The target is the ABC transporter ATP-binding protein NatA from Jeotgalibaca dankookensis.

Target sequence: MRLKEGTPMFKIEGLSFQFDHEEIIQDLNFTMKSGTLACVIAPNGTGKTTLFRLIANRLKKNVGQIVIDGYDSHERVVFNSRLFFMEDAQRLTESFSALENLEVIKELWESTVDINEVVQLLQMESFQHKKVKKMSLGMRQKVLIAAAIVSDAQLLIFDEPLNALDLKNITLINALFLSLKKQGKMILLSSHNIYDLLEVTDNLYFLYQGKMRAVPNQLETIKAHYFELFN

Starting nanobody, numbered sequentially along the chain: QVQLQESGGGVVGPGGSLRLACAFSGRISSRIIPAWFRQTPGEERDFVAAIFIRTGRTSYGDFVEGRFTITRDNAKNTVNLQMNFLKPEDTADYYCAAIVLDEFGEIYEYWGQGTQVTVSS

The predicted pose of the binder on its target:
């Protein structure tokens, strides 16, 4: 049984990143407590994916500190074992089935999660043996979400996780996100379709001028602030 | 980067046996999932076998039906596929593959060049 008191913890302090003389992330500060979901909203090209790559140790930051559960990001093996980020469903092994990809993730993250339970929760029984290369975008997206769950990582990072999904599957995945929060997981995601995420989002942020700006999680306030900042 | 080289392919009669080997350029660690696939012309690659280094568990494609065994040879740094009771439908190019988790937390797949197995009377 996990305590609710915000352990493990995710923290970013003073993060900056520059590409080609352009500052993409500028003295960014951000924290998450265990069992929370944070949603990052911004137009494409504003740096959401860059931020996620920096968190996942795939881009070298200029300055700043990133910590998960007390482990600094330069302790790469132990730090990266605490998170899961698959930037694109195309990063799945396309010659393997869904089930085989999940077995790979379970092995690599040293997870004890029951794959069959995840397949059932995501209603993947009918295509679990299908090669990923033969799947629709929506099927691939479900495999990516399943992989994150199977990893049993403490921080789950999703770039547009509900894209390509119909309303039934969006409802299913939101219920799954609520369950993951109850298990103490931290979920960090982006989305352009906030309507589908309002009920599961604890903390909502705009990524604006290289910083995280907290926004009240109320639809009309979100729409007004979005238009004010990005239009 | 991991380099893979298959060997052991050839021609055998029905019911015969062959042993394929896949030599790895680097140490096979728990960050690597070795696997075998096969492919016939005009078809997609089929999963044959994988070995999960950390747990020792193995997984096989349905068509294997207990006839093939994947093993690891630490001394030779190889992953081997013992194929018994071969059937004409096992005729294919056999590929060694590796799924690798790198030090940056990214997953890559690497493939060998393949070795031909022909089962004919």
């Amino acid at each position: 049984m996990r305590l609710k008191e915000g352990t493990p913890m995710f923290k970013i302090e003073g993060l900056s990143f520059q590409f080609d003389h352009e500052e993409i992330i500028q003295d960014l500060n951000f924290t998450m407590k265990s069992g929370t979901l944070a949603c990052v909203i911004a137009p494409n090209g504003t740096g959401k994916t860059t931020l996620f790559r920096l968190i996942a140790n795939r881009l070298k930051k200029n300055v700043g500190q990133i910590v998960i559960d007390g482990y600094d990001s330069h302790e790469r093996v132990v730090f990266n074992s605490r998170l899961f980020f698959m930037e694109d469903a195309q990063r799945l092994t396309e010659s393997f089935s869904a089930l085989e990809n999940l077995e790979v993730i379970k092995e690599l993250w040293e997870s004890t999660v029951d794959i069959n339970e995840v397949v059932q929760l995501l209603q993947m029984e009918s295509f679990q043996h299908k090669k990923v290369k033969k799947m629709s975008l929506g099927m691939r997206q479900k495999v990516l979400i399943a992989a994150a769950i199977v990893s049993d990582a403490q921080l789950l990072i999703f770039d547009e996780p509900l894209n390509a999904l119909d309303l039934k599957n969006i409802t299913l995945i939101n219920a799954l996100f609520l369950s993951l929060k109850k298990q103490g997981k931290m979920i960090l995601l982006s989305s352009h379709n906030i309507y589908d995420l309002l009920e599961v989002t604890d903390n909502l942020y705009f990524l604006y001028q290289g910083k995280m700006r907290a926004v009240p999680n109320q639809l009309e306030t979100i729409k007004a602030h979005y238009f004010e900042l990005f239009n | 980067q991991v380099q893979l080289q298959e060997s052991g392919g050839g021609v055998v009669g029905p019911g015969g046996s062959l042993r394929l080997a896949c030599a790895f350029s680097g140490r096979i660690s728990s960050r690597i999932i070795p696997a075998w696939f096969r492919q016939t012309p005009g078809e997609e690659r089929d999963f044959v076998a994988a070995i999960f280094i950390r747990t020792g568990r193995t997984s096989y494609g349905d068509f294997v039906e207990g006839r093939f065994t994947i093993t690891r040879d630490n001394a030779k740094n190889t992953v081997n596929l013992q194929m018994n009771f071969l059937k004409p439908e096992d005729t294919a190019d056999y590929y060694c593959a590796a799924i690798v988790l790198d030090e940056f937390g990214e997953i890559y797949e690497y493939w060998g060049q393949g070795t031909q197995v022909t089962v004919s009377s």

The structures and outcomes that follow all come from computational models, and none has been checked in the lab.

Round 1 tries F104→W in the nanobody's CDR3, and predicted binding stays about the same. The phenylalanine rests against the target's R76 and hydrogen-bonds through its backbone to N80. Tryptophan keeps R76 and reaches the target's N57 and R58, but loses that bond, so the trade may simply even out. The starting design remains the parent.

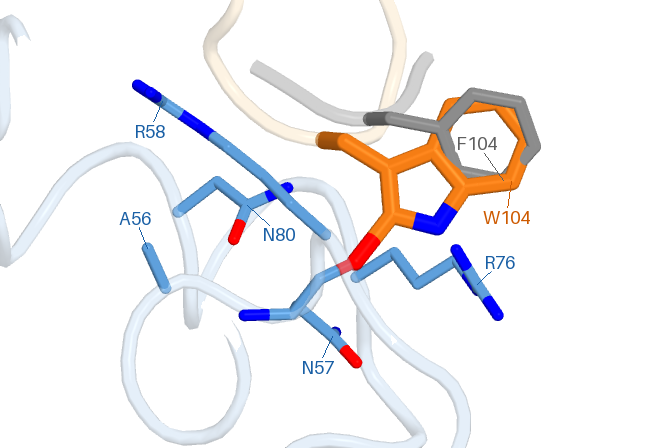
F104→W near target N57, R58, R76 and N80, with the old side chain gray, the new one orange and target residues blue. Only one of the repeated predictions is pictured each time, with dashes for its possible hydrogen bonds; a bond that most other predictions lack is treated as absent in the text.

Round 2 pairs I33→V/L101→M, again with no real difference in predicted binding. In CDR1, the shorter valine still touches the target's E107 and L108 but no longer V104. In CDR3, methionine covers the target's L108 and W109 as leucine does. These modest hydrophobic swaps seem tolerated, but are not kept.

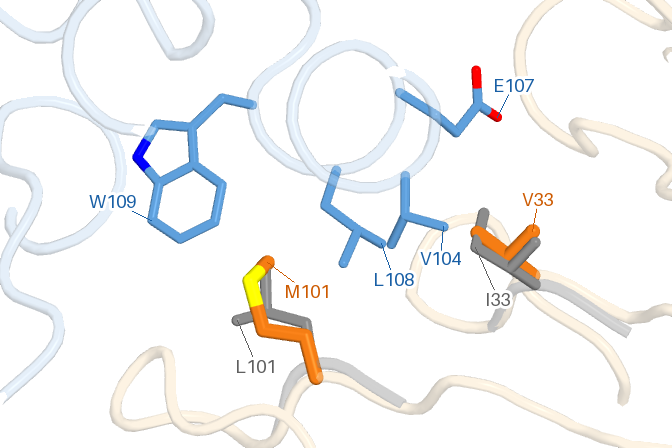
I33→V/L101→M beside target V104, E107, L108 and W109.

With A35→M/L101→W, round 3 is predicted to bind worse. Methionine reaches the target's F96 from a CDR1 position that had no stable contact. Tryptophan at 101, despite its size, touches only L108 and gives up the target's W109. A bulky ring may fit this patch poorly, though either change could be responsible.

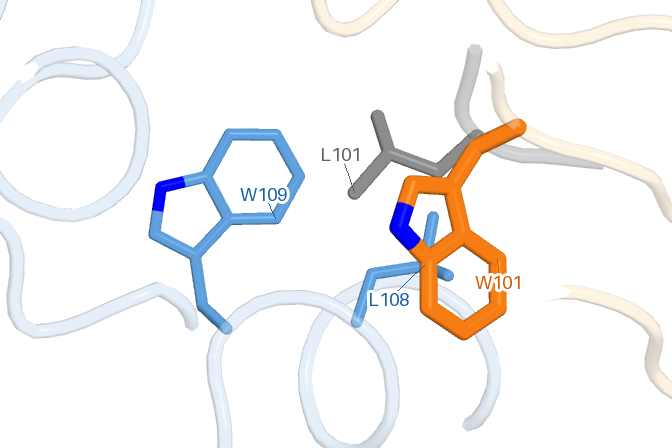
L101→W beside target L108 and W109.

Round 4 makes F52→Y in CDR2 and is predicted to bind better. Both rings lie against the target's helical glutamates E103 and E107, and the binder's nearby T55 now hydrogen-bonds to E107. The added hydroxyl has no clear bond of its own, but it may suit this polar surface and help settle the loop. This design becomes the parent.

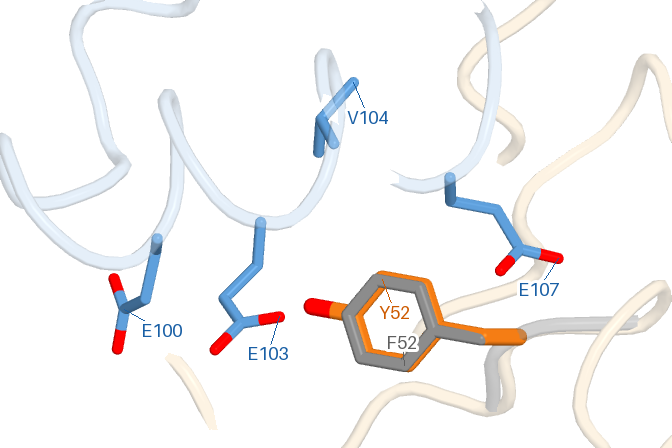
F52→Y among target E100, E103, V104 and E107.

Round 5 brings Y52→H/R54→S, and the design is predicted to bind far worse. In the parent, Y52 covers the target's E103 and E107, while R54 forms a salt bridge and hydrogen bonds with E107 and leans on E110. The variant cannot be placed reliably on the target, so its contacts are unknown. Shrinking the ring and removing a positive charge beside these glutamates could both contribute.

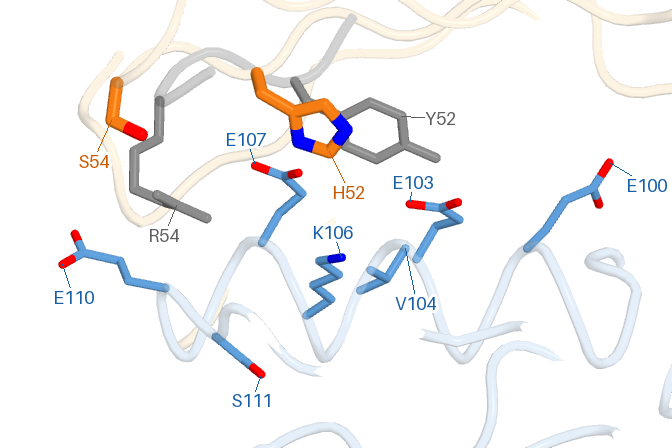
Y52→H/R54→S with target E103, E107, E110 and their neighbors.

T55→E, in round 6, is also predicted to bind worse. The CDR2 threonine's hydrogen bond to the target's E107 disappears, and glutamate finds no lasting partner. It is probably repelled by this acidic stretch. Farther away, the framework's E44 loses a salt bridge to the target's K133.

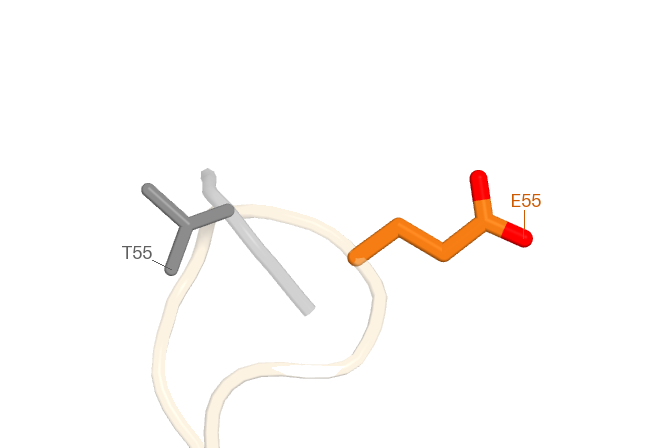
T55→E, with the old binder laid onto the new pose and no target residue close enough to draw.

Round 7 tests Y52→S alone, and predicted binding weakens. Serine hydrogen-bonds to the target's E107, and the binder's R54 gains a salt bridge to E110. However, the ring's packing is gone, as are the backbone bond from binder I53 to E107 and some framework contacts. A hydroxyl apparently cannot stand in for the aromatic ring.

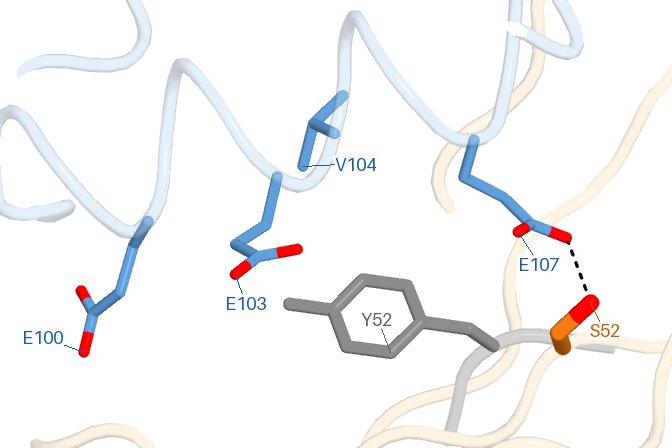
Y52→S among target E100, E103, V104 and E107.

In round 8, I53→H gives a design predicted to bind worse. Position 53 keeps its backbone hydrogen bond to the target's E107, but its CDR2 neighbors suffer: R54 loses its salt bridge and a hydrogen bond to that glutamate, and T55 loses its bond too. Isoleucine may matter mostly for holding the loop in shape.

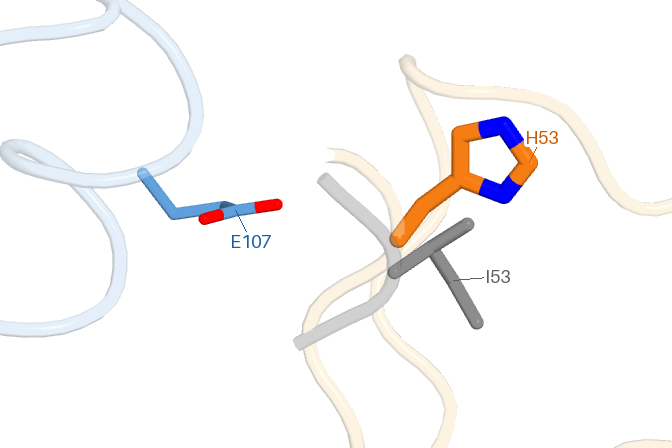
I53→H next to target E107.

Round 9 combines R54→I/L101→I and is predicted to bind much worse. Isoleucine at 54 still touches the target's E107 and E110 and keeps the main-chain bond to E107, but it cannot supply arginine's salt bridge or side-chain hydrogen bonding. At 101, isoleucine holds L108 and misses the target's W109. Either loss could matter.

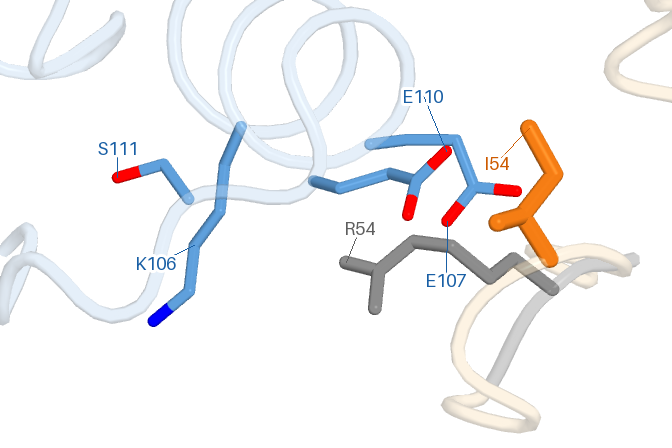
R54→I beside target K106, E107, E110 and S111.

Round 10 introduces F104→N, which is predicted to bind better. In the parent, phenylalanine lies against the target's N57 and R76. Asparagine keeps the main-chain bond to N80 and adds hydrogen bonds to R76 and the backbone of N57, while binder T55 gains a backbone bond to E107. This polar site seems to reward a well-placed amide more than either aromatic ring. N104 joins Y52 in the parent.

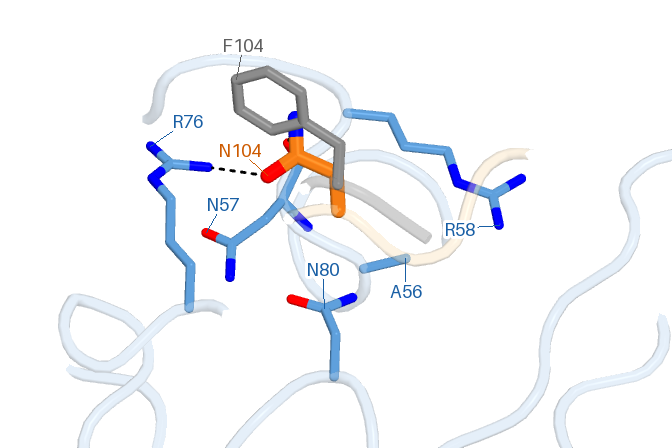
F104→N among target A56, N57, R58, R76 and N80.

For R57→T/E106→W in round 11, the prediction is far worse binding. The binder's R57, in CDR2, loses its salt bridge to the target's E103, and its E106, in CDR3, loses one to R91. Tryptophan touches the target's R58, E87 and Q90, but threonine holds nothing steadily, and hydrogen bonds from binder T55 and N104 also go. The charge pairs probably matter, though their shares cannot be separated.

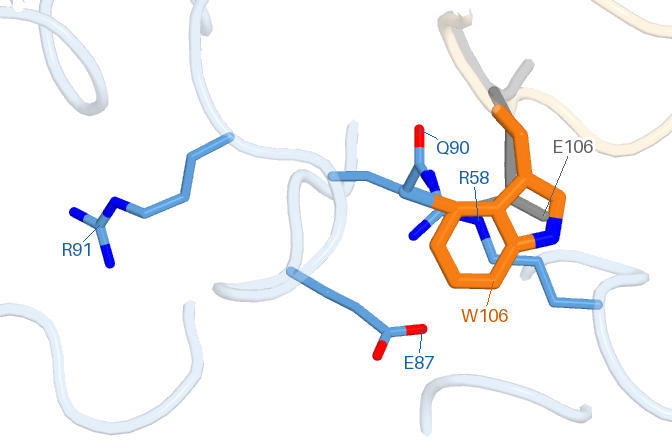
E106→W with target R58, E87, Q90 and R91.

Round 12 changes CDR3 with G105→Y/E109→F and is predicted to bind better. Glycine offers just a backbone bond to the target's R58, whereas tyrosine gives that up to nestle against V77, N80, S81 and W109. Phenylalanine settles on the target's T93, which glutamate only grazed. Binder R54 also gains bonds to the backbone of the target's K106 and S111, though a T55 bond and some framework contacts are lost. The added aromatic packing plausibly explains the gain, without showing which ring does more. Both pass into the parent.

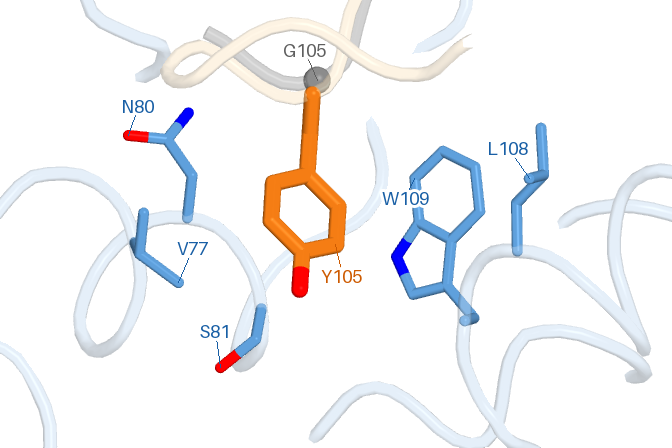
G105→Y against target V77, N80, S81, L108 and W109.

Round 13, S59→F/N104→D, is predicted to bind far worse. Aspartate forms a salt bridge with the target's R76 but loses hold of N57, where asparagine's amide could donate a hydrogen bond to the backbone. In CDR2, phenylalanine presses on the target's E100 and E103, where serine made only a faint contact with E100, and binder I53 and R54 lose hydrogen bonds. The new ring may displace that loop, so aspartate cannot be blamed alone.

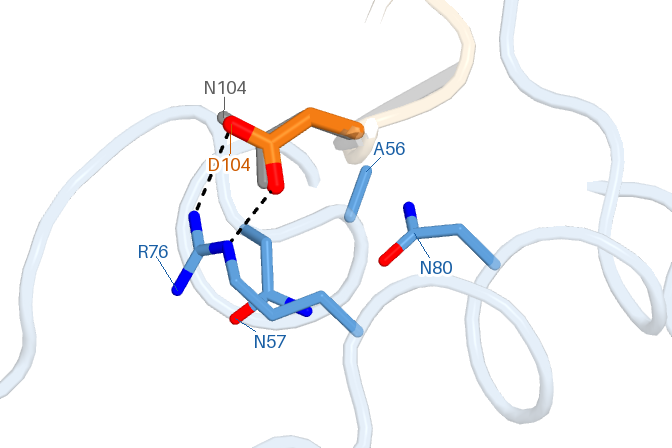
N104→D among target A56, N57, R76 and N80.

With R54→P/Y105→G in round 14, predicted binding drops sharply. Proline, which cannot donate hydrogen bonds, only brushes the target's E107, where arginine tied into the backbone of K106, E107 and S111. Glycine strips away the tyrosine's packing, and binder N104 lets go of the target's N57. Both loops appear to lose an anchor, and the parent stands.

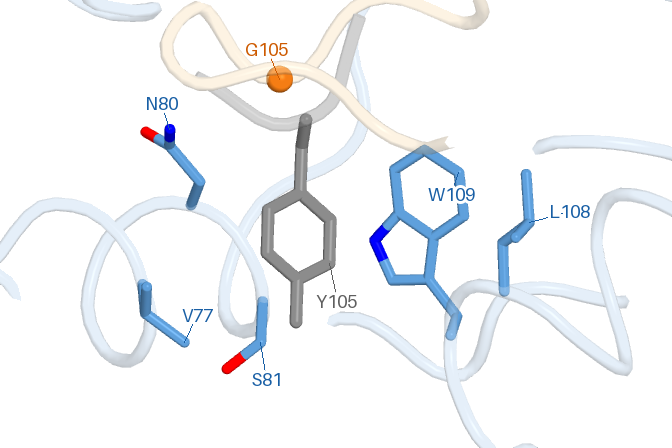
Y105→G beside target V77, N80, S81, L108 and W109.

The best design overall is the one from round 12, carrying F52→Y/F104→N/G105→Y/E109→F. It is predicted to bind far better than the starting nanobody, and its interface is modelled with confidence.

Final sequence: QVQLQESGGGVVGPGGSLRLACAFSGRISSRIIPAWFRQTPGEERDFVAAIYIRTGRTSYGDFVEGRFTITRDNAKNTVNLQMNFLKPEDTADYYCAAIVLDENYEIYFYWGQGTQVTVSS

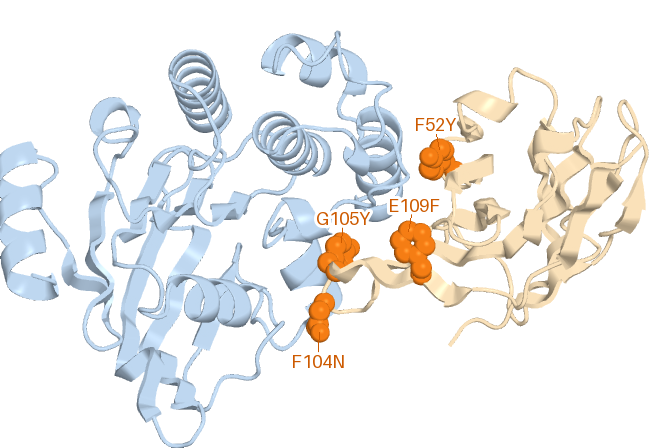
The final complex, with the target pale blue, the binder pale orange and side chains that differ from the start as orange spheres.

Against this target, the predictions favor a CDR2 that complements the acidic helix bearing E103 and E107. That means an aromatic ring at binder position 52, preferably tyrosine, with I53 and T55 retained and arginines at 54 and 57. The case for the arginines is less direct, since each was only replaced alongside another change. The helix's hydrophobic V104, L108 and W109 are covered by the binder's I33, I99, L101 and I107, and leucine or methionine at 101 preserves the reach to W109.

In CDR3, the predictions also favor a neutral amide at 104 for the target's N57 and R76, a glutamate at 106 facing R91, and the aromatic pair Y105 and F109. They argue against glutamate at 55, histidine at 53 and serine at 52, and more tentatively against aspartate at 104 or bulky rings at 59, 101 and 106. A new contact is a poor bargain in these models when it comes with the loss of CDR2's hydrogen bonds around the target's E107.